# Antibody variants against a putative PemK from Actinomycetes

Target sequence: MIRGAVYRVDLGEARRGHEQRSRRYGLVLSPTDMAWSVATIVPTSTRAQPAVFRPEIELGGVPTRFLVDQLRSIDVRFLHGEPAYFLHREEFEEVEVAVSRYLGL

Starting antibody Fv, numbered sequentially along each chain: VH: EVKLVESGGGLVQPGGSLKLSCAASGITISGYRMSWVRQTPEKRLEWVAYIRGSGDKKYYPDTVKGRFTISRDNAKNSLYLQMSSLRSEDTAMYYCARDPQTPEGGQGMDVWGAGTTVTVSS VL: DIQMTQSPSSLSASLGGKVTITCKASQDIYKAVAWYQHKPGKGPRLLIQYISRLAPDIPSRFTGSGSGRDYSFSISNLEPEDIAIYYCLQYKYGYTFGGGTQLEIK

Predicted structure:
Amino acid sequence: MIRGAVYRVDLGEARRGHEQRSRRYGLVLSPTDMAWSVATIVPTSTRAQPAVFRPEIELGGVPTRFLVDQLRSIDVRFLHGEPAYFLHREEFEEVEVAVSRYLGL
Amino acid sequence: EVKLVESGGGLVQPGGSLKLSCAASGITISGYRMSWVRQTPEKRLEWVAYIRGSGDKKYYPDTVKGRFTISRDNAKNSLYLQMSSLRSEDTAMYYCARDPQTPEGGQGMDVWGAGTTVTVSS
Amino acid sequence: DIQMTQSPSSLSASLGGKVTITCKASQDIYKAVAWYQHKPGKGPRLLIQYISRLAPDIPSRFTGSGSGRDYSFSISNLEPEDIAIYYCLQYKYGYTFGGGTQLEIK
């Protein structure tokens, strides 16, 4: 998994609550060089409420919030395919700053 | 046919200002992020700025930050670059470009204008 | 910052031939590369995104490949209209263009 790339994420695809689907993406923050089965991601949402720790960045022209407050580790098997999007350096820096501030670093 | 047409280039002294315009026709630029890219006399291409489709966020490289302002008027289907504190290094052909992302990692400016020349010289 | 070293800076080839242009990134860019054609008096034209995906209406004689830091772009069956400057672009975290390659056809 590539740090700074946005992947499609299959967290909401479990058979429980199949009644609704929203497109979800995850920005990978974990190091690219690690041979781990787990990646740390910032999940995204187009519907989540705004917050200072939820930077808003357009993905494919769609305003999308990066949910720093929901930072999580997932099995890399739930990150689908090739990277869907790459963030501009400045956009990625906005998310990195938000993560640092949220975590008190 | 889709066209982006830049205007407002010219000769200006160091420290001066210019405002570039980009008019789109055959396509609506509302909803698309847009970029300015310049080509130097040495034929190097350099990204200069981009702006979100709504106009509410703008991004610049350090080389122009604080001196250049990108803006848009979606009702007029137009993009602008206000340049101030111009330096000889800003001499270039300036292009506006549509800058979409596509799913599956596709990125890059897909529609460009023909450019407008800015010369910064004493 | 990511540097893109494009080579050669100029290239001459025969009609119907094949040419290859390379770009080397200062660090891994994970296939986030595009290729552009630029002719005098016009804006750049997007040819290829994400290493090998042709832009709309671009003929398949334009190809791209590579991985890691090393990327290649080729034009087969060269035509007179291929005379141009060609640029790579990396877009991993921001935009960096290669220095360009001037193609001449004899």
């Amino acid at each position: 998994m590539i740090r700074g790339a946005v992947y499609r994420v299959d967290l909401g695809e479990a058979r429980r609550g199949h009644e609704q689907r929203s497109r979800r993406y995850g920005l990978v923050l974990s190091p690219t060089d690690m041979a781990w089965s787990v990646a740390t991601i910032v999940p995204t949402s187009t519907r989540a409420q705004p917050a200072v720790f939820r930077p808003e960045i357009e993905l494919g022209g769609v305003p999308t919030r990066f949910l720093v407050d929901q930072l999580r580790s997932i099995d890399v098997r739930f990150l689908h395919g090739e990277p869907a999007y790459f963030l501009h350096r400045e956009e990625f820096e906005e998310v990195e700053v938000a993560v640092s501030r949220y975590l008190g670093l | 046919e889709v066209k982006l047409v830049e205007s407002g280039g010219g000769l200006v002294q160091p420290g001066g200002s210019l405002k570039l315009s980009c008019a789109a026709s055959g396509i609506t630029i509302s909803g698309y992020r847009m970029s300015w890219v310049r080509q130097t006399p040495e034929k190097r291409l350099e990204w200069v700025a981009y702006i979100r489709g709504s106009g509410d966020k703008k991004y610049y490289p350090d080389t122009v930050k604080g001196r250049f302002t990108i803006s848009r008027d979606n009702a007029k289907n137009s993009l602008y670059l206000q340049m101030s504190s111009l330096r000889s290094e800003d001499t270039a052909m300036y292009y506006c470009a549509r800058d979409p992302q596509t799913p599956e990692g596709g990125q890059g400016m897909d529609v460009w204008g023909a450019g407008t020349t800015v010369t910064v010289s004493s | 910052d990511i540097q893109m070293t494009q080579s050669p800076s100029s290239l001459s080839a025969s009609l119907g031939g094949k040419v290859t242009i390379t770009c080397k990134a200062s660090q891994d860019i994970y296939k986030a590369v595009a290729w552009y054609q630029h002719k005098p008096g016009k804006g750049p034209r997007l040819l290829i995104q994400y290493i090998s995906r042709l832009a709309p209406d671009i003929p398949s004689r334009f190809t791209g490949s590579g991985s890691g830091r090393d990327y290649s772009f080729s034009i087969s069956n060269l035509e007179p209209e291929d005379i141009a400057i060609y640029y790579c672009l990396q877009y991993k975290y921001g935009y960096t263009f290669g220095g360009g390659t001037q193609l001449e056809i004899k």

Nothing here was measured in a lab: both the structures and the effects of each change are computed predictions.

## 1. VH E104L

VH E104L is predicted to be neutral for binding. In CDR-H3, the glutamate only grazes target P83 and A84, while leucine forms a backbone-to-backbone hydrogen bond with A84, a contact that needs no particular side chain. The starting sequence remains the working design, the best so far and the basis for the next variant.

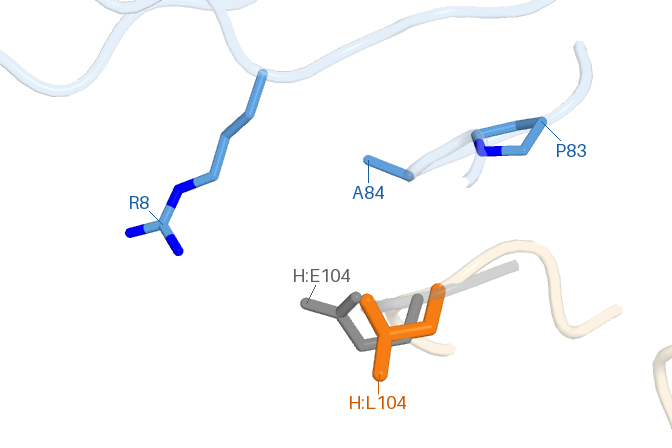
VH E104L near target R8, P83 and A84, with the old side chain gray, the new one orange and target residues blue. These views use one predicted model apiece and draw its polar contacts as dashes; the discussion ignores those that don't recur across predictions.

## 2. VH G31D

The VH G31D variant is predicted to engage the target about as strongly as the working design. Glycine and aspartate alike merely brush target G61, so the added charge in CDR-H1 finds no partner. Glycine stays.

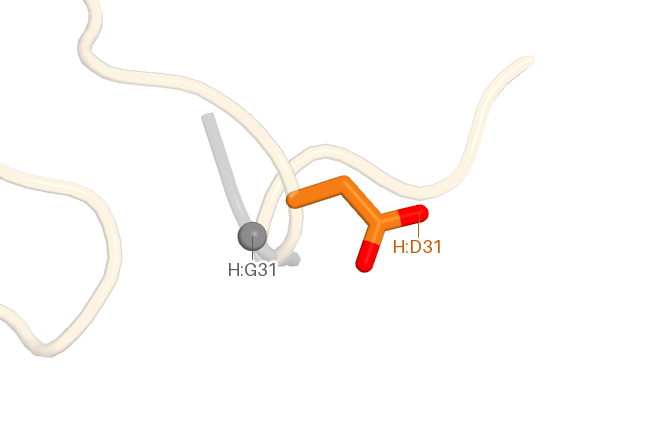
VH G31D, with no target residue close enough to draw.

## 3. VL Y30L

For VL Y30L, the computed effect on binding is neutral. This CDR-L1 tyrosine rests against target I2 and T32, whereas leucine meets I2, P83 and F86. VL D28 also gains contact with I2, but VH G105 loses its backbone hydrogen bond to target P83. The gains and losses seem to cancel, and tyrosine stays.

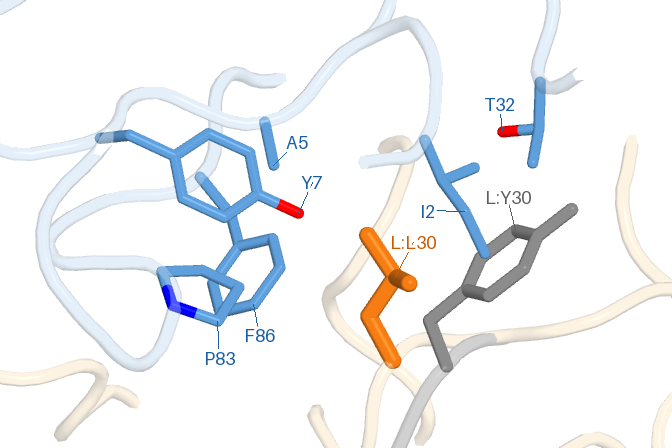
VL Y30L among target I2, T32, P83 and F86.

## 4. VH G31N

The predicted verdict on VH G31N is an equivalent binder. Asparagine, like glycine, hardly reaches target G61. With both a charged and an uncharged replacement making little difference, this position appears peripheral. The working design is unchanged.

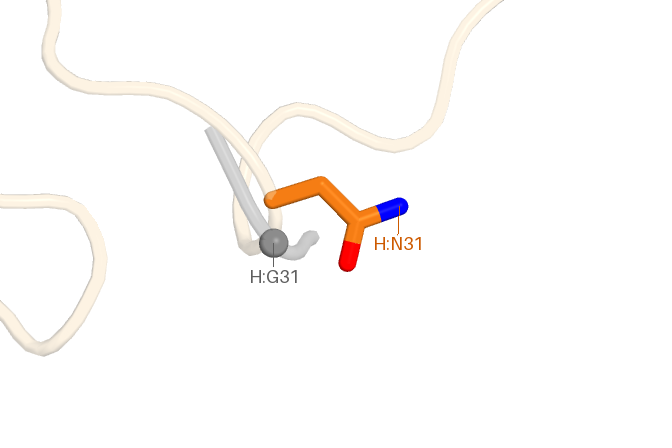
VH G31N, with no target residue within drawing range.

## 5. VH R52K, Y59S and P103W

With VH R52K, Y59S and P103W, predicted binding weakens sharply. In CDR-H2 of the working design, VH R52 forms salt bridges with target E56 and E58 and a hydrogen bond to the E56 backbone. VH Y59 lies against target E90 and E91 and hydrogen-bonds to E94, while VH P103 in CDR-H3 skims target A84 and Y85.

The variant cannot be placed reliably on the target. Lysine offers fewer hydrogen bonds than arginine, serine lacks tyrosine's reach, and tryptophan adds bulk. Any of these could be responsible, and none is kept.

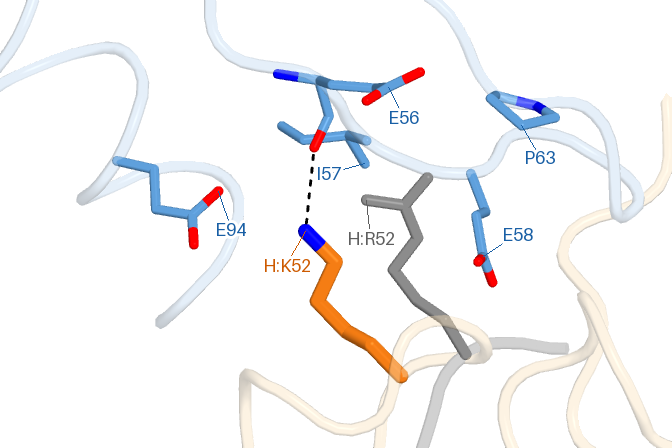
VH R52K near target E56, I57, E58 and E94.

## 6. VH R52K, VH Y59H and VL G94Y

Together, VH R52K, VH Y59H and VL G94Y are predicted to be unfavorable for binding. Again the modelled pose is uncertain. The first two changes may disturb contacts with the target's glutamates, and the third puts a large ring in CDR-L3, where glycine just reaches target H88 and R89. Their effects cannot be separated, and all are dropped.

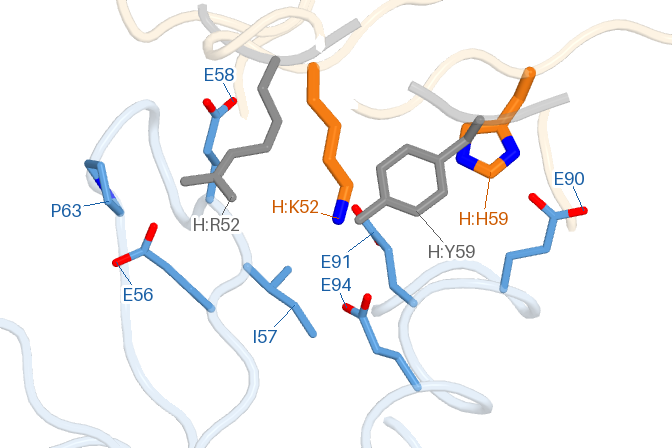
VH R52K and Y59H near target E56, E58, E90, E91 and E94.

## 7. VL Y30I

The VL Y30I variant is expected to engage the target less strongly than the working design. Tyrosine sits against target I2 and T32, but the isoleucine variant yields no dependable pose. Since leucine is tolerated, the trouble may be shape, as isoleucine branches closer to the backbone. Tyrosine is retained.

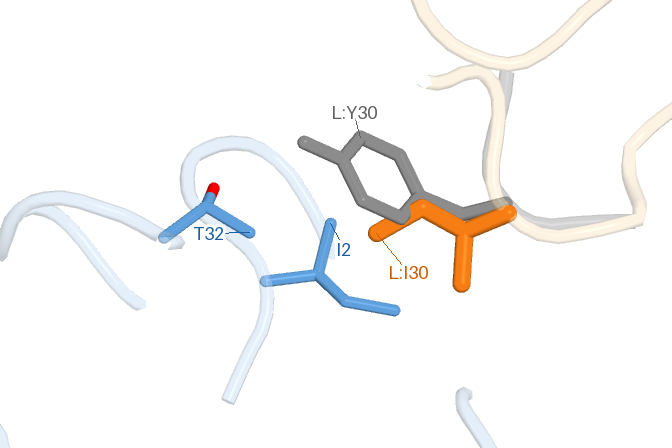
VL Y30I beside target I2 and T32.

## 8. VL K92Y

For VL K92Y, the computed effect on binding is favorable. Both residues at this CDR-L3 position lie against target I2 and F86 and hydrogen-bond to the R3 backbone. An aromatic ring probably suits those nonpolar neighbors better than a charged lysine does. Next door, VL Y93 gains a hydrogen bond to target E93. The change joins the working design.

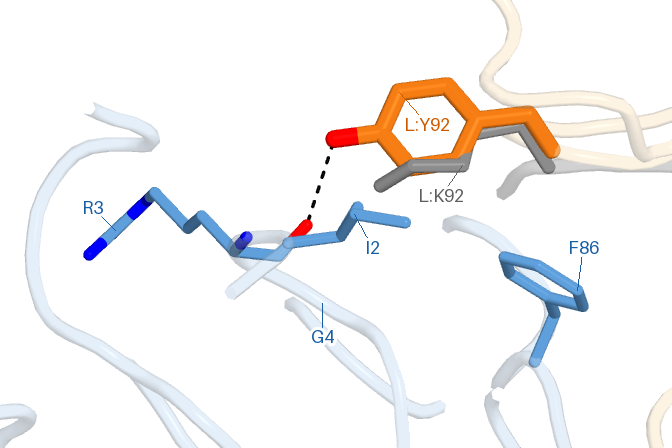
VL K92Y with target I2, R3, G4 and F86.

## 9. VH G53S

The predicted verdict on VH G53S is an improved binder. Glycine in CDR-H2 bonds to target E58 through its backbone alone. Serine keeps that hydrogen bond and adds one from its hydroxyl, a good partner for a carboxylate. This apparently outweighs a new close approach between two negative charges, VL D28 and target D33. Serine is carried forward.

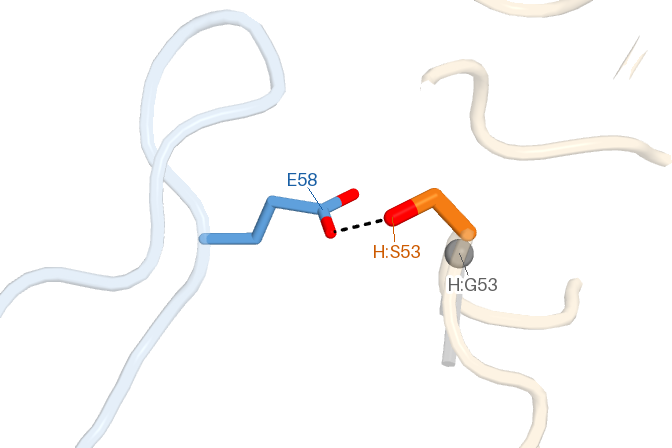
VH G53S beside target E58.

## 10. VH P100I, E104R and Q107L

With VH P100I, E104R and Q107L, all in CDR-H3, predicted binding improves greatly. Neither residue at VH 100 touches the target consistently. Arginine at VH 104 keeps the backbone hydrogen bond to target A84 but gives up the salt bridge that glutamate makes with target R8 in the working design. At VH 107, leucine trades glutamine's hydrogen bond to the target F86 backbone for packing against F86 and H88.

Nearby contacts rearrange. VH R33 now bonds to the target E58 backbone and lies against H88, and VH R52 gains a salt bridge to target E91 while losing one to E56. VH W47 leaves target H88, and VH Y50 loses its bond to E91. Better nonpolar packing or a reshaped loop could explain the gain, but no single change can be credited. All three are kept.

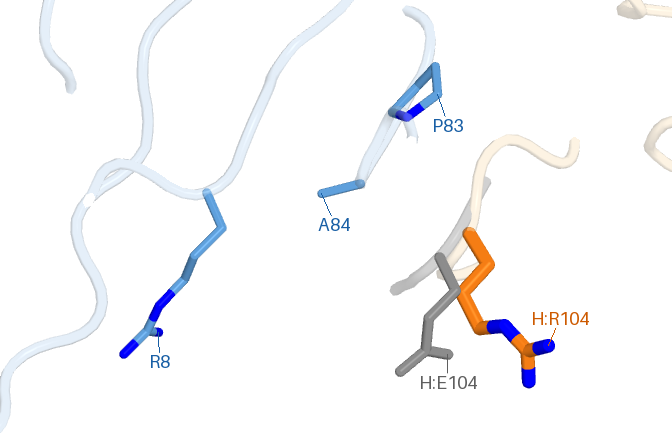
VH E104R near target R8, P83 and A84.

## 11. VL Y30I

Evaluated in the updated working design, VL Y30I is predicted to be strongly unfavorable. Isoleucine touches target I2 and T32, as tyrosine does. Elsewhere, VH Y59 loses packing with target E91 and VL Y92 loses its backbone bond to target R89, although other VL residues gain contacts with R89 and F86. These shifts do not clearly explain so large a drop. Tyrosine stays.

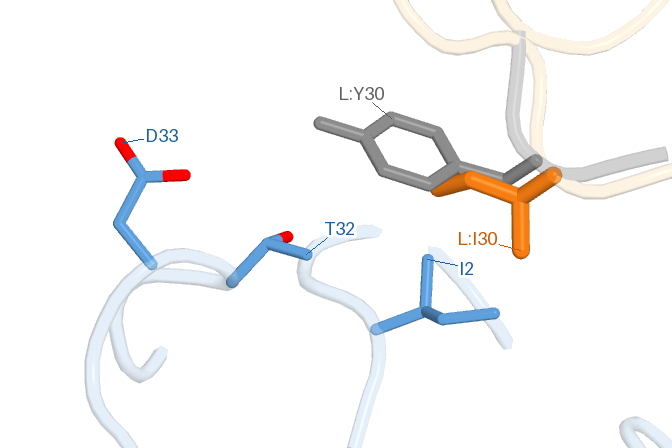
VL Y30I near target I2, T32 and D33.

## 12. VL Y92R

The VL Y92R variant is predicted to engage the target less strongly than the working design. Arginine preserves the contacts with target I2, F86 and the R3 backbone but loses the backbone hydrogen bond to R89. As with lysine, a flexible, positive side chain seems a poorer match for this patch than a ring. It is not adopted.

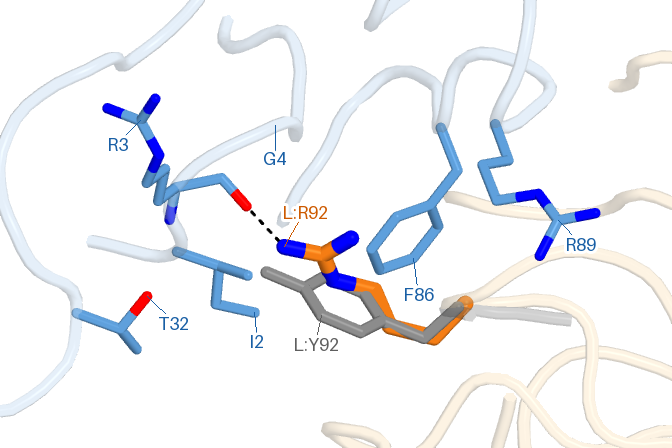
VL Y92R among target I2, R3, F86 and R89.

## 13. VL Y91R

For VL Y91R, the computed effect on binding is strongly unfavorable. Both side chains at this CDR-L3 position only graze target F86. However, VH D99 loses its hold on target H88 and VH R52 loses its salt bridge to target E91, while a few polar contacts form elsewhere. The tyrosine may support neighboring loops in a way arginine cannot, and it is kept.

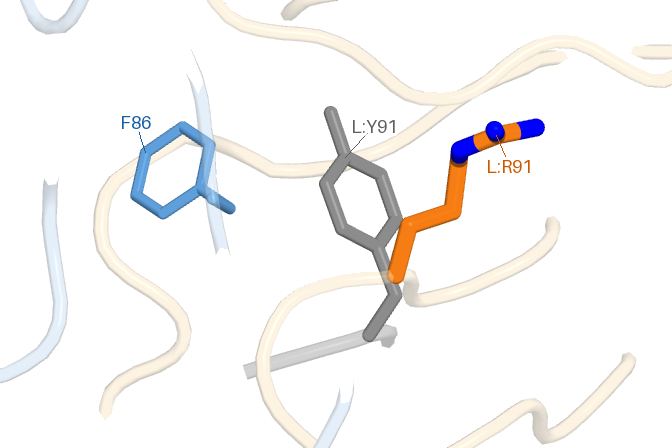
VL Y91R beside target F86.

## 14. VL Y92S

The predicted verdict on VL Y92S is an impaired binder. Serine scarcely reaches target F86 and loses tyrosine's contacts with I2, R3 and R89. It is probably too small to span the patch, and new contacts from VL D1, Y91 and Y93 do not appear to compensate. Tyrosine remains.

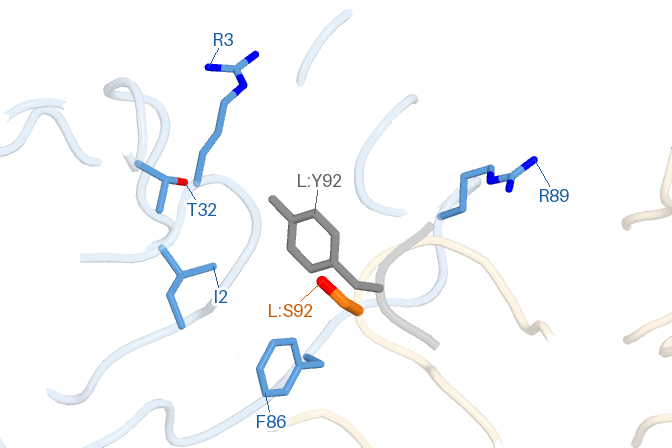
VL Y92S among target I2, R3, F86 and R89.

## 15. VL G94V

With VL G94V, predicted binding weakens sharply. Valine presses against target R89, which glycine only brushes, and VL Y91 and Y93 gain packing too. Yet VL Y92 loses its backbone bond to R89, VH D99 loses packing with target H88, and VH Y59 loses packing with target E91. CDR-L3 may need glycine's small size or flexibility here, so added contact need not help. Valine is rejected.

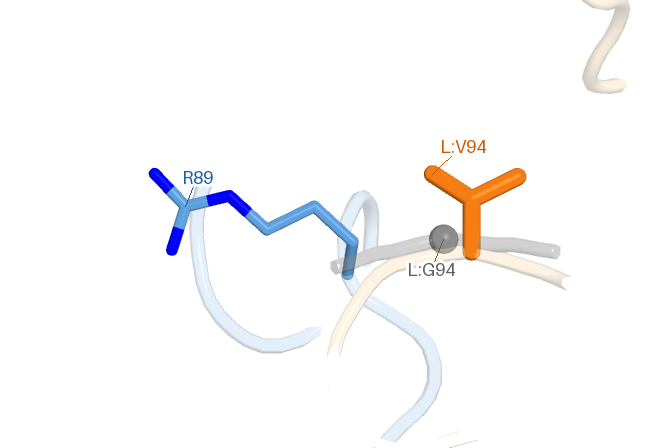
VL G94V beside target R89.

## What the predictions favor against this target

The best design is variant 10, which carries VL K92Y and VH G53S, P100I, E104R and Q107L. It is predicted to bind far better than the starting design, with a confidently modelled interface.

Its sequence: VH: EVKLVESGGGLVQPGGSLKLSCAASGITISGYRMSWVRQTPEKRLEWVAYIRSSGDKKYYPDTVKGRFTISRDNAKNSLYLQMSSLRSEDTAMYYCARDIQTPRGGLGMDVWGAGTTVTVSS VL: DIQMTQSPSSLSASLGGKVTITCKASQDIYKAVAWYQHKPGKGPRLLIQYISRLAPDIPSRFTGSGSGRDYSFSISNLEPEDIAIYYCLQYYYGYTFGGGTQLEIK

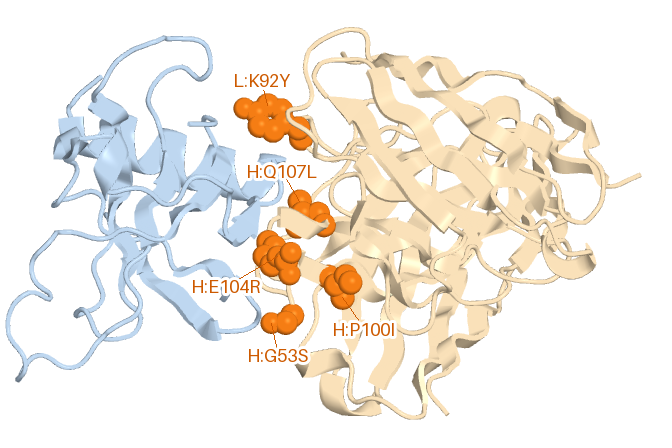
The final complex, with the target pale blue, the binder pale orange and side chains that differ from the start as orange spheres.

The predictions favor aromatic and nonpolar cover over target I2, F86 and H88. Tyrosine at VL 92 does better than lysine, arginine or serine. VL 30 accepts tyrosine or, in the starting design, leucine. VH L107 lies across target F86 and H88, though it was tested only alongside other changes.

The target's acidic E58, E91 and E94 call for hydrogen-bond donors and positive charge. Serine at VH 53 helps on its own, and VH R33, R52 and Y59 complete the modelled network. In CDR-H3, VH Q101, R104 and G105 bond to the target's backbone.

The predictions argue against isoleucine at VL 30, arginine at VL 91, valine at VL 94, and the combinations that replace VH R52 and Y59. At the interface's edge, the changes tried at VH 31 bring no predicted gain.